Engineer: The target is NADH-quinone oxidoreductase subunit C from Eubacteriales, possibly just one domain of it, and the binder is a nanobody.

Target sequence: MRDGIIMEVGAGSLVPEVLMLKHEGYRLVQICATKTEKGYELTYSFGQAYKLVNLRLKLAPGAEVVSISDIYEPAFLYENEIHDLFGIKVRMMALDYEGNLYRIDQKNPFQ

Starting nanobody: QVQLVESGGGLVQPGRSLRLSCAASGYNFSLLAIAWYRQAPGKQRELVASISDIGSTNYADSVKGRFTISRDNGKNTVYLQMNSLKPEDTAVYYCNVFFRDYWGQGTQVTVSS

In silico complex, binder last:
Amino acid sequence: MRDGIIMEVGAGSLVPEVLMLKHEGYRLVQICATKTEKGYELTYSFGQAYKLVNLRLKLAPGAEVVSISDIYEPAFLYENEIHDLFGIKVRMMALDYEGNLYRIDQKNPFQ
Amino acid sequence: QVQLVESGGGLVQPGRSLRLSCAASGYNFSLLAIAWYRQAPGKQRELVASISDIGSTNYADSVKGRFTISRDNGKNTVYLQMNSLKPEDTAVYYCNVFFRDYWGQGTQVTVSS
């Protein structure tokens, strides 16, 4: 079995791309983190039938990433593991009133 | 939602060049990876090239060094510059947001003497 396509994306594109994958019927396979000399590399893997797609982020030390658990609930487990193992901050995302995506700094933006 | 329209195809001789355009409307184009695919008669559609929001690119081995994907976010357009065209590049070319299984008409490229 071959490795899938790997697309390096910016942090701002993660959620839009994951939404497209969800809409197209892909399942979340895994989220992996690897320590690199310049920080961390996160790889989000998605599968559909025999296709494997990987979105890759390169993060500097101390950088944050937006959670995709609102799109794929099982992501929460991987994201918690990555935070616990590497200290990578995972922030929750919310849609604004008009459905646009935005980042928030707290776990419950509607308190 | 997002609409993508392909253009720029045509009939050309081997060794010549074409530039395809993928014009987008309706969604925030600058946040999406866009890919070019092609499908020759009787063959499966294949990924040709992709470009991410940050300009990261991928190419199929069969087109590396000959094709260049680029984007102009000010014009909401992604381009595929195809140089040194060969008869085996003959296909209908489609652009799409990455991994979406909904396709437009495409644009025909025919490389023939």
């Amino acid at each position: 079995m071959r490795d899938g396509i790997i697309m390096e994306v910016g942090a701002g594109s993660l959620v839009p791309e994951v939404l497209m994958l969800k809409h197209e019927g892909y399942r979340l396979v895994q989220i992996c983190a690897t320590k690199t000399e310049k920080g961390y590399e996160l790889t989000y893997s998605f599968g559909q039938a025999y296709k494997l797609v990987n979105l890759r982020l390169k993060l500097a030390p101390g950088a944050e990433v937006v959670s995709i658990s609102d799109i794929y609930e099982p992501a929460f487990l991987y994201e918690n593991e990555i935070h616990d193992l590497f200290g990578i901050k995972v922030r929750m995302m919310a849609l604004d009133y008009e459905g646009n995506l935005y980042r928030i700094d707290q776990k419950n933006p509607f308190q | 939602q997002v609409q993508l329209v392909e253009s720029g195809g045509g009939l050309v001789q081997p060794g010549r060049s074409l530039r395809l355009s993928c014009a987008a409307s309706g969604y925030n184009f600058s946040l999406l990876a866009i890919a070019w695919y092609r499908q020759a008669p009787g063959k499966q559609r294949e990924l040709v090239a992709s470009i991410s929001d940050i300009g990261s690119t991928n190419y199929a081995d069969s087109v590396k060094g000959r094709f260049t994907i680029s984007r102009d976010n000010g014009k909401n357009t992604v381009y595929l510059q195809m140089n040194s065209l060969k008869p085996e590049d003959t296909a209908v070319y489609y652009c799409n947001v990455f991994f979406r299984d909904y396709w437009g008409q495409g644009t025909q490229v025919t490389v023939s003497s």

Which site are we looking at?

Analyst: Mainly the target's strand from Ile5 to Glu8, the helical stretch from Gly12 to Glu24, and nearby Val53 and Leu55. Numbering is sequential along each chain. All structures and outcomes here are computed, with designs judged at their predicted interface, and nothing is measured.

Engineer: The first step is p.Asp53Asn, in the nanobody's CDR2.

Analyst: It underperforms the start in silico. The substitution removes a negative charge, but neither design settles into a reliable pose, so contacts cannot explain the drop.

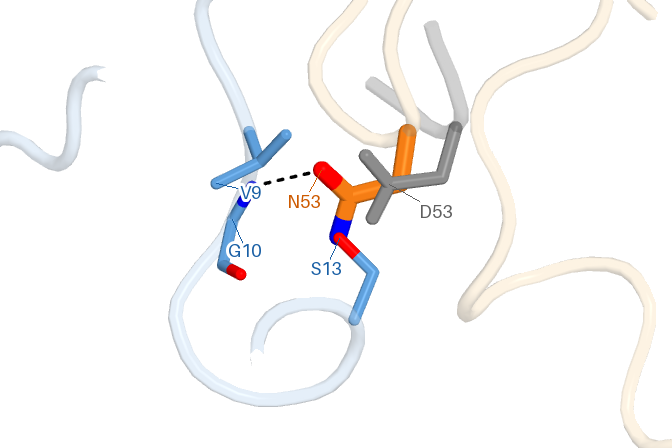
The p.Asp53Asn substitution near target Val9, Gly10 and Ser13, with the old side chain gray, the new one orange and target residues blue. Each close-up shows one of several predicted models, with close polar atoms joined by dashes; the text goes by what most predictions agree on, which may be fewer bonds.

Engineer: What about p.Leu32Glu, in CDR1?

Analyst: That is a poorer predicted binder than the start. An acid replaces a hydrophobic side chain, and the pose remains uncertain.

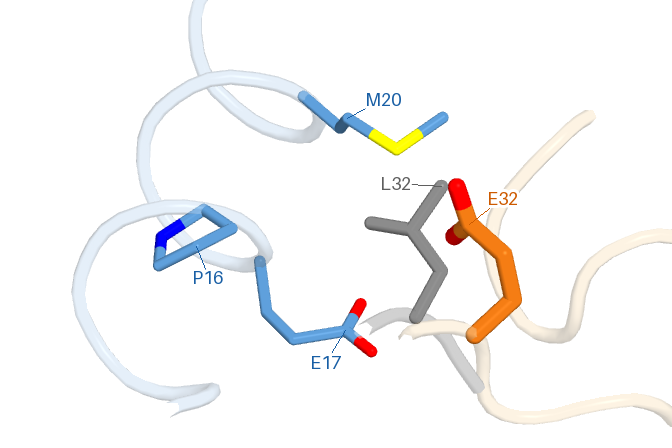
Binder p.Leu32Glu with target Pro16, Glu17 and Met20.

Engineer: And p.Tyr27Trp, also in CDR1?

Analyst: It performs about the same in silico. The larger ring finds no consistent contact with the target, and the start remains the best design so far.

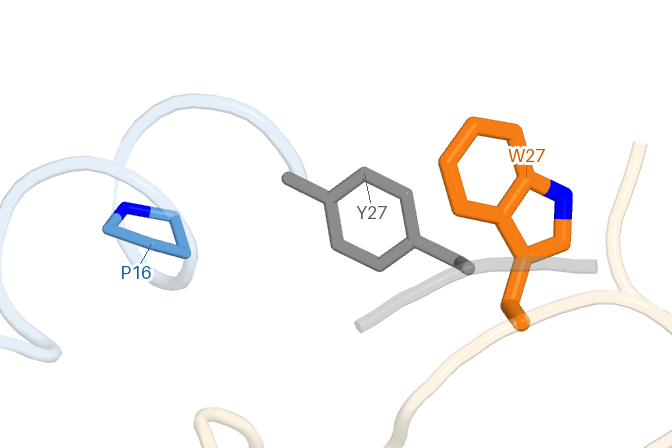
Binder p.Tyr27Trp with target Pro16.

Engineer: How does p.Phe99His fare, in CDR3?

Analyst: Predicted binding is essentially unchanged, so it is not kept. There is a defined pose, though. The histidine hydrogen-bonds to target Glu17, packs against Met20, Leu21, Tyr26 and Val53, and makes a backbone hydrogen bond with Tyr26.

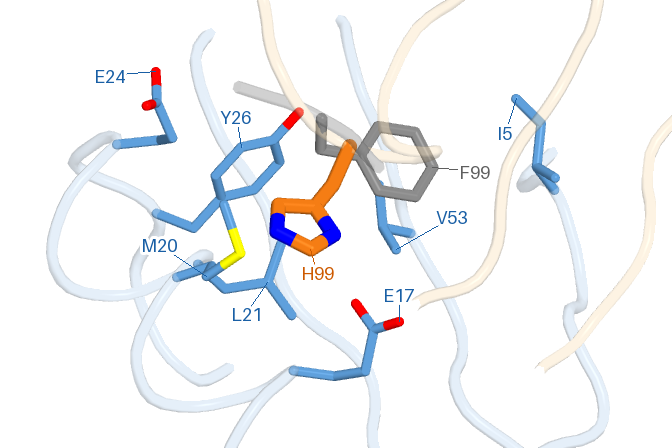
Binder p.Phe99His with target Glu17, Met20, Leu21, Tyr26 and Val53.

Engineer: What does p.Leu31Asn + p.Ile54Met do?

Analyst: The pair underperforms the start in silico. CDR1 gains a polar group and CDR2 a more flexible side chain. With no dependable pose, neither can be singled out.

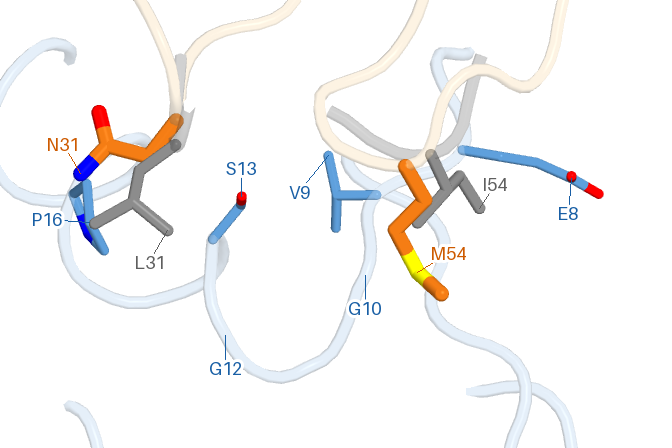
Binder p.Leu31Asn + p.Ile54Met with target Glu8, Val9, Ser13 and Pro16.

Engineer: And p.Leu32Thr + p.Phe98Trp?

Analyst: This makes a poorer predicted binder. Position 32 becomes smaller and more polar while CDR3 gains bulk, and the placement stays unresolved.

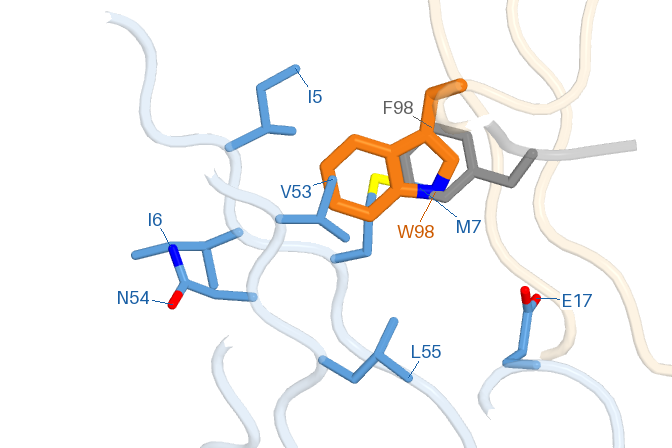
Binder p.Phe98Trp with target Ile5, Met7, Glu17 and Val53.

Engineer: Next is p.Leu31Phe + p.Leu32Val.

Analyst: In silico, it underperforms the start. Both CDR1 side chains stay hydrophobic, but that alone yields no convincing pose.

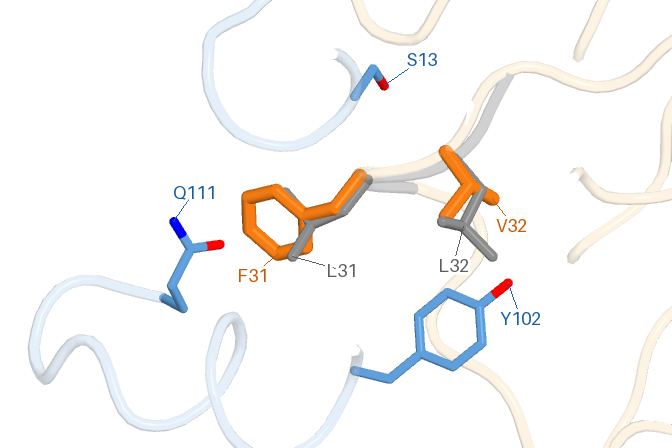
Binder p.Leu31Phe + p.Leu32Val with target Ser13, Tyr102 and Gln111, the old binder overlaid on the new pose.

Engineer: What about p.Ile54Thr?

Analyst: It is a poorer predicted binder. Threonine keeps the branching but has less hydrophobic surface. That may matter, though there are no trustworthy contacts to check.

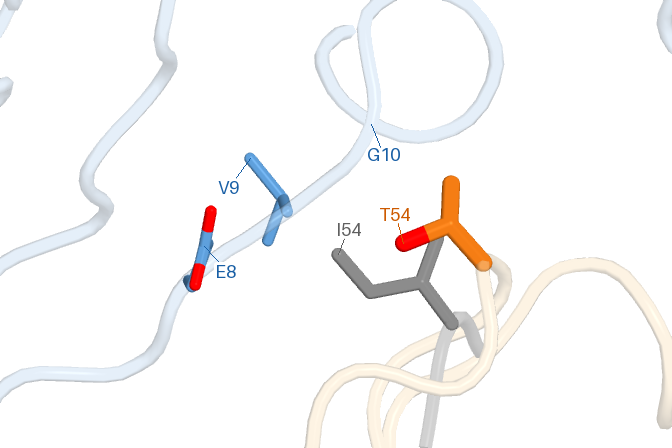
Binder p.Ile54Thr with target Glu8, Val9 and Gly10.

Engineer: And p.Leu31Ile?

Analyst: It comes out level with the start in silico and is not carried forward. Isoleucine rests against target Pro16 and makes a backbone hydrogen bond with Ser13, which needs no particular side chain.

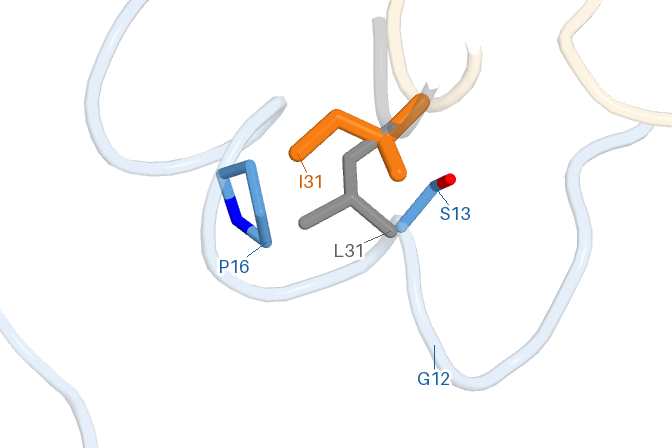
Binder p.Leu31Ile with target Gly12, Ser13 and Pro16.

Engineer: How does p.Leu32Asp do?

Analyst: It underperforms in silico, again without a settled pose. Both acids have now done poorly here, which suggests that negative charge is unwelcome.

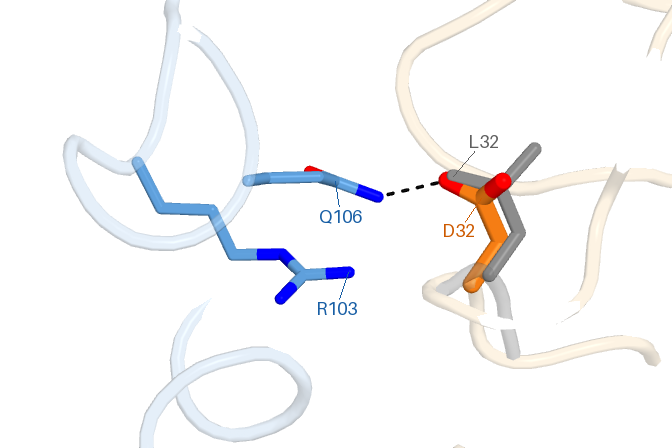
Binder p.Leu32Asp with target Arg103 and Gln106, the old binder overlaid on the new pose.

Engineer: And p.Phe98Val?

Analyst: The result is a poorer predicted binder than the start. A short branched side chain replaces the ring, and the uncertain pose leaves the cause open.

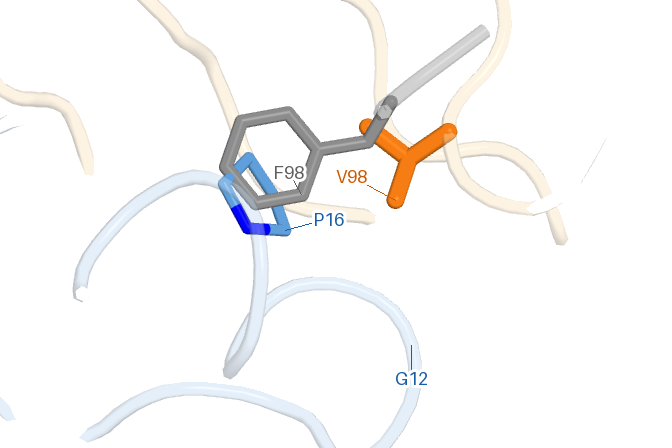
Binder p.Phe98Val with target Gly12 and Pro16, the old binder overlaid on the new pose.

Engineer: What happens with p.Phe98Leu + p.Asp101Ser?

Analyst: It outperforms the start in silico and becomes the best design so far. A defined pose appears, with binder Leu98 against target Met7, and binder Ser101 hydrogen-bonding to target Glu24 through both backbone and side chain. Aspartate might have repelled that glutamate, but the substitutions come together, so neither gets sole credit.

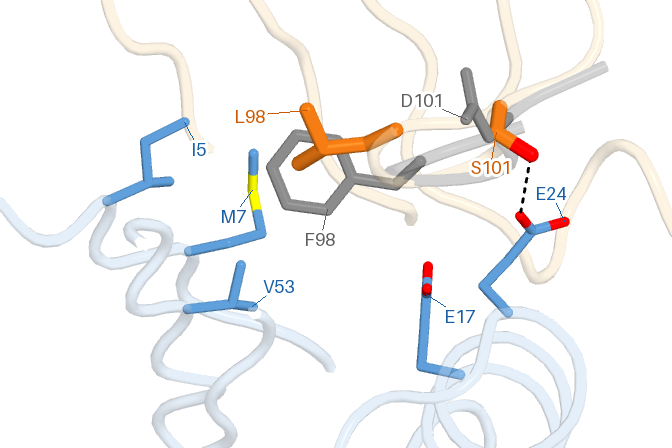
Binder p.Phe98Leu + p.Asp101Ser with target Met7 and Glu24.

Engineer: On that design, what does p.Phe99Leu do?

Analyst: It is a far poorer predicted binder and is dropped. Phenylalanine packs against target Leu21 and Val53, whereas with leucine no reliable pose remains. In this setting, the ring seems to anchor the loop.

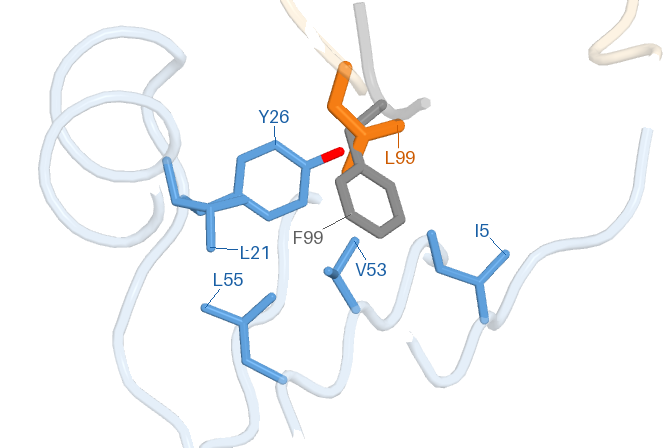
Binder p.Phe99Leu with target Leu21, Tyr26, Val53 and Leu55.

Engineer: And p.Leu32Tyr?

Analyst: It outperforms the best design so far by a wide margin in silico, and is kept. Leucine only grazes target Pro16 and Glu17, while tyrosine packs against Pro16 and Phe110. The broader ring probably covers surface that leucine cannot, outweighing the loss of binder Val97's contact with target Met20.

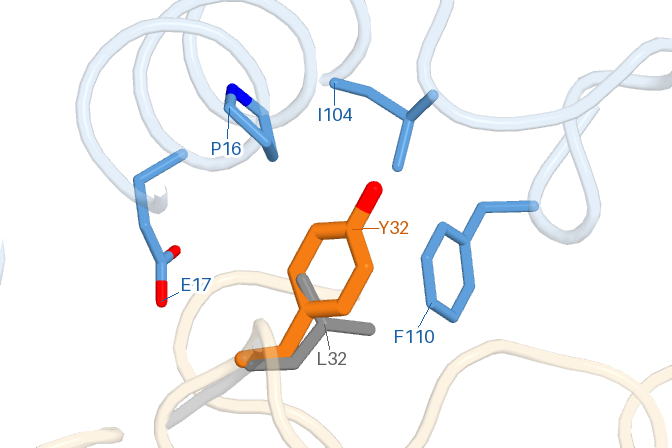
Binder p.Leu32Tyr with target Pro16, Glu17 and Phe110, the old binder overlaid on the new pose.

Engineer: What about p.Arg100Ser, in CDR3?

Analyst: It gives a better predicted binder and is carried forward. Arginine lies against target Met20 and Phe110, while serine keeps Met20 and meets Glu24 instead. A compact residue may let the loop sit more comfortably against the helix.

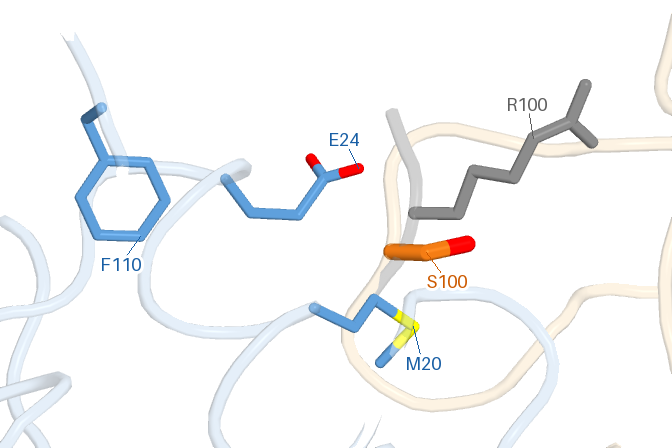
Binder p.Arg100Ser with target Met20, Glu24 and Phe110.

Engineer: And p.Leu98Phe, restoring the original residue?

Analyst: It roughly matches the best design so far in silico, so leucine stays. The ring adds target Ile5 to the Met7 contact without clear benefit. That hints that binder Ser101 drove the earlier paired gain, although the design has since changed.

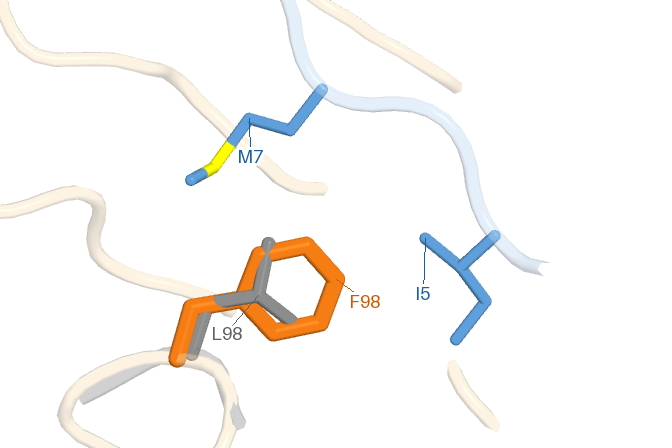
Binder p.Leu98Phe with target Ile5 and Met7.

Engineer: How about p.Tyr32Phe + p.Phe99Leu?

Analyst: The combination underperforms in silico and is set aside. Binder Tyr32 by now packs on target Pro16, Glu17 and Met20, and phenylalanine keeps these and adds Phe110. Binder Leu99 retains target Leu21 and Val53 but loses Ile5, Met7, Leu55 and the backbone hydrogen bond with Tyr26. Binder Ser52 also loses target Met7, and binder Ser100 loses Met20. Thinner packing may explain the drop, but the missing hydroxyl could also matter.

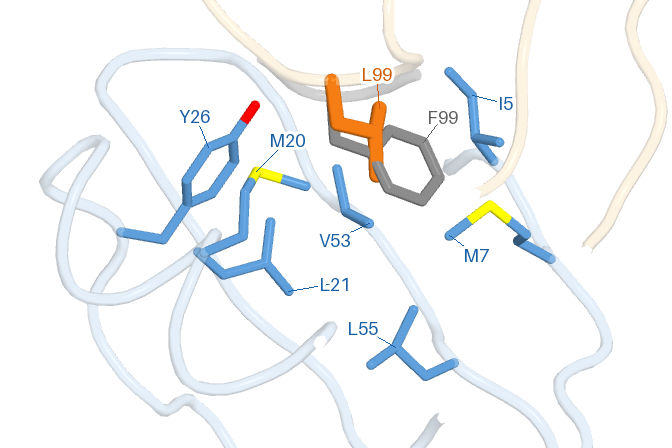
Binder p.Phe99Leu with target Ile5, Met7, Leu21, Tyr26, Val53 and Leu55.

Engineer: And p.Leu98Phe + p.Phe99Leu?

Analyst: Predicted binding barely moves, and the pair is not kept. Binder Leu99 gives up the same contacts, but binder Phe98 covers target Ile5 as well as Met7. The neighboring ring may compensate, so the need for phenylalanine at 99 appears to depend on context.

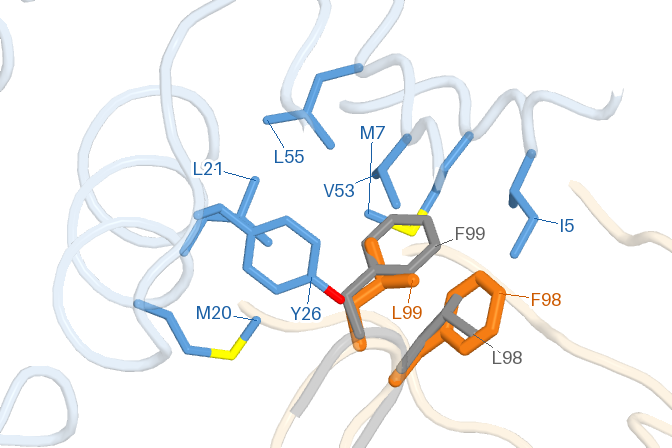
Binder p.Leu98Phe + p.Phe99Leu with target Ile5, Met7, Leu21 and Val53.

Engineer: Which design is best overall?

Analyst: The one carrying p.Leu32Tyr + p.Phe98Leu + p.Arg100Ser + p.Asp101Ser. It is a far better predicted binder than the start, with a confidently modelled interface.

Final nanobody: QVQLVESGGGLVQPGRSLRLSCAASGYNFSLYAIAWYRQAPGKQRELVASISDIGSTNYADSVKGRFTISRDNGKNTVYLQMNSLKPEDTAVYYCNVLFSSYWGQGTQVTVSS

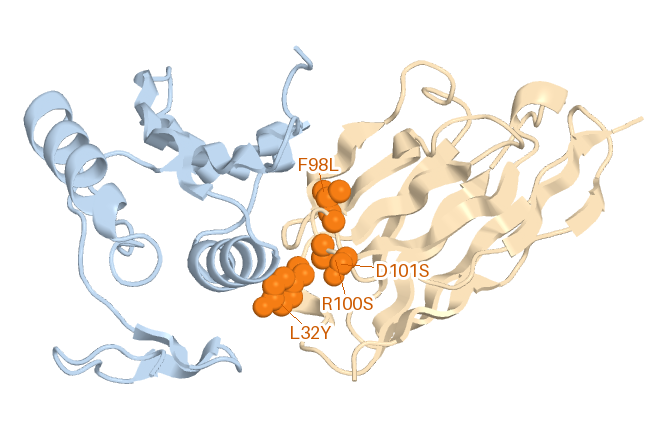
The final complex, with the target pale blue, the binder pale orange and side chains that differ from the start as orange spheres.

Engineer: So what does this target want from a binder?

Analyst: The predictions favor aromatic packing bordered by small polar residues. In CDR1, they favor tyrosine at 32 over target Pro16, Glu17 and Met20. Beside it, binder Leu31 meets target Ser13 and Pro16, and binder Ala33 meets Met7 and Glu17.

In CDR3, they favor phenylalanine at 99 against the hydrophobic patch of target Ile5, Met7, Leu21, Val53 and Leu55. Leucine or phenylalanine suits 98, and serines suit 100 and 101, next to target Glu24.

CDR2 keeps its original residues. Binder Ser52, Asp53 and Asn58 hydrogen-bond to the target backbone at Glu8, Gly10 and Ile6 respectively, Asp53 also bonds to target Ser13, and binder Ile54 packs on Glu8 and Val9.

The predictions argue against acids at 32, asparagine at 53, threonine at 54 and valine at 98, though those results rest on uncertain poses. They also disfavor arginine at 100, and leucine at both 98 and 99, which leaves that pair without a ring.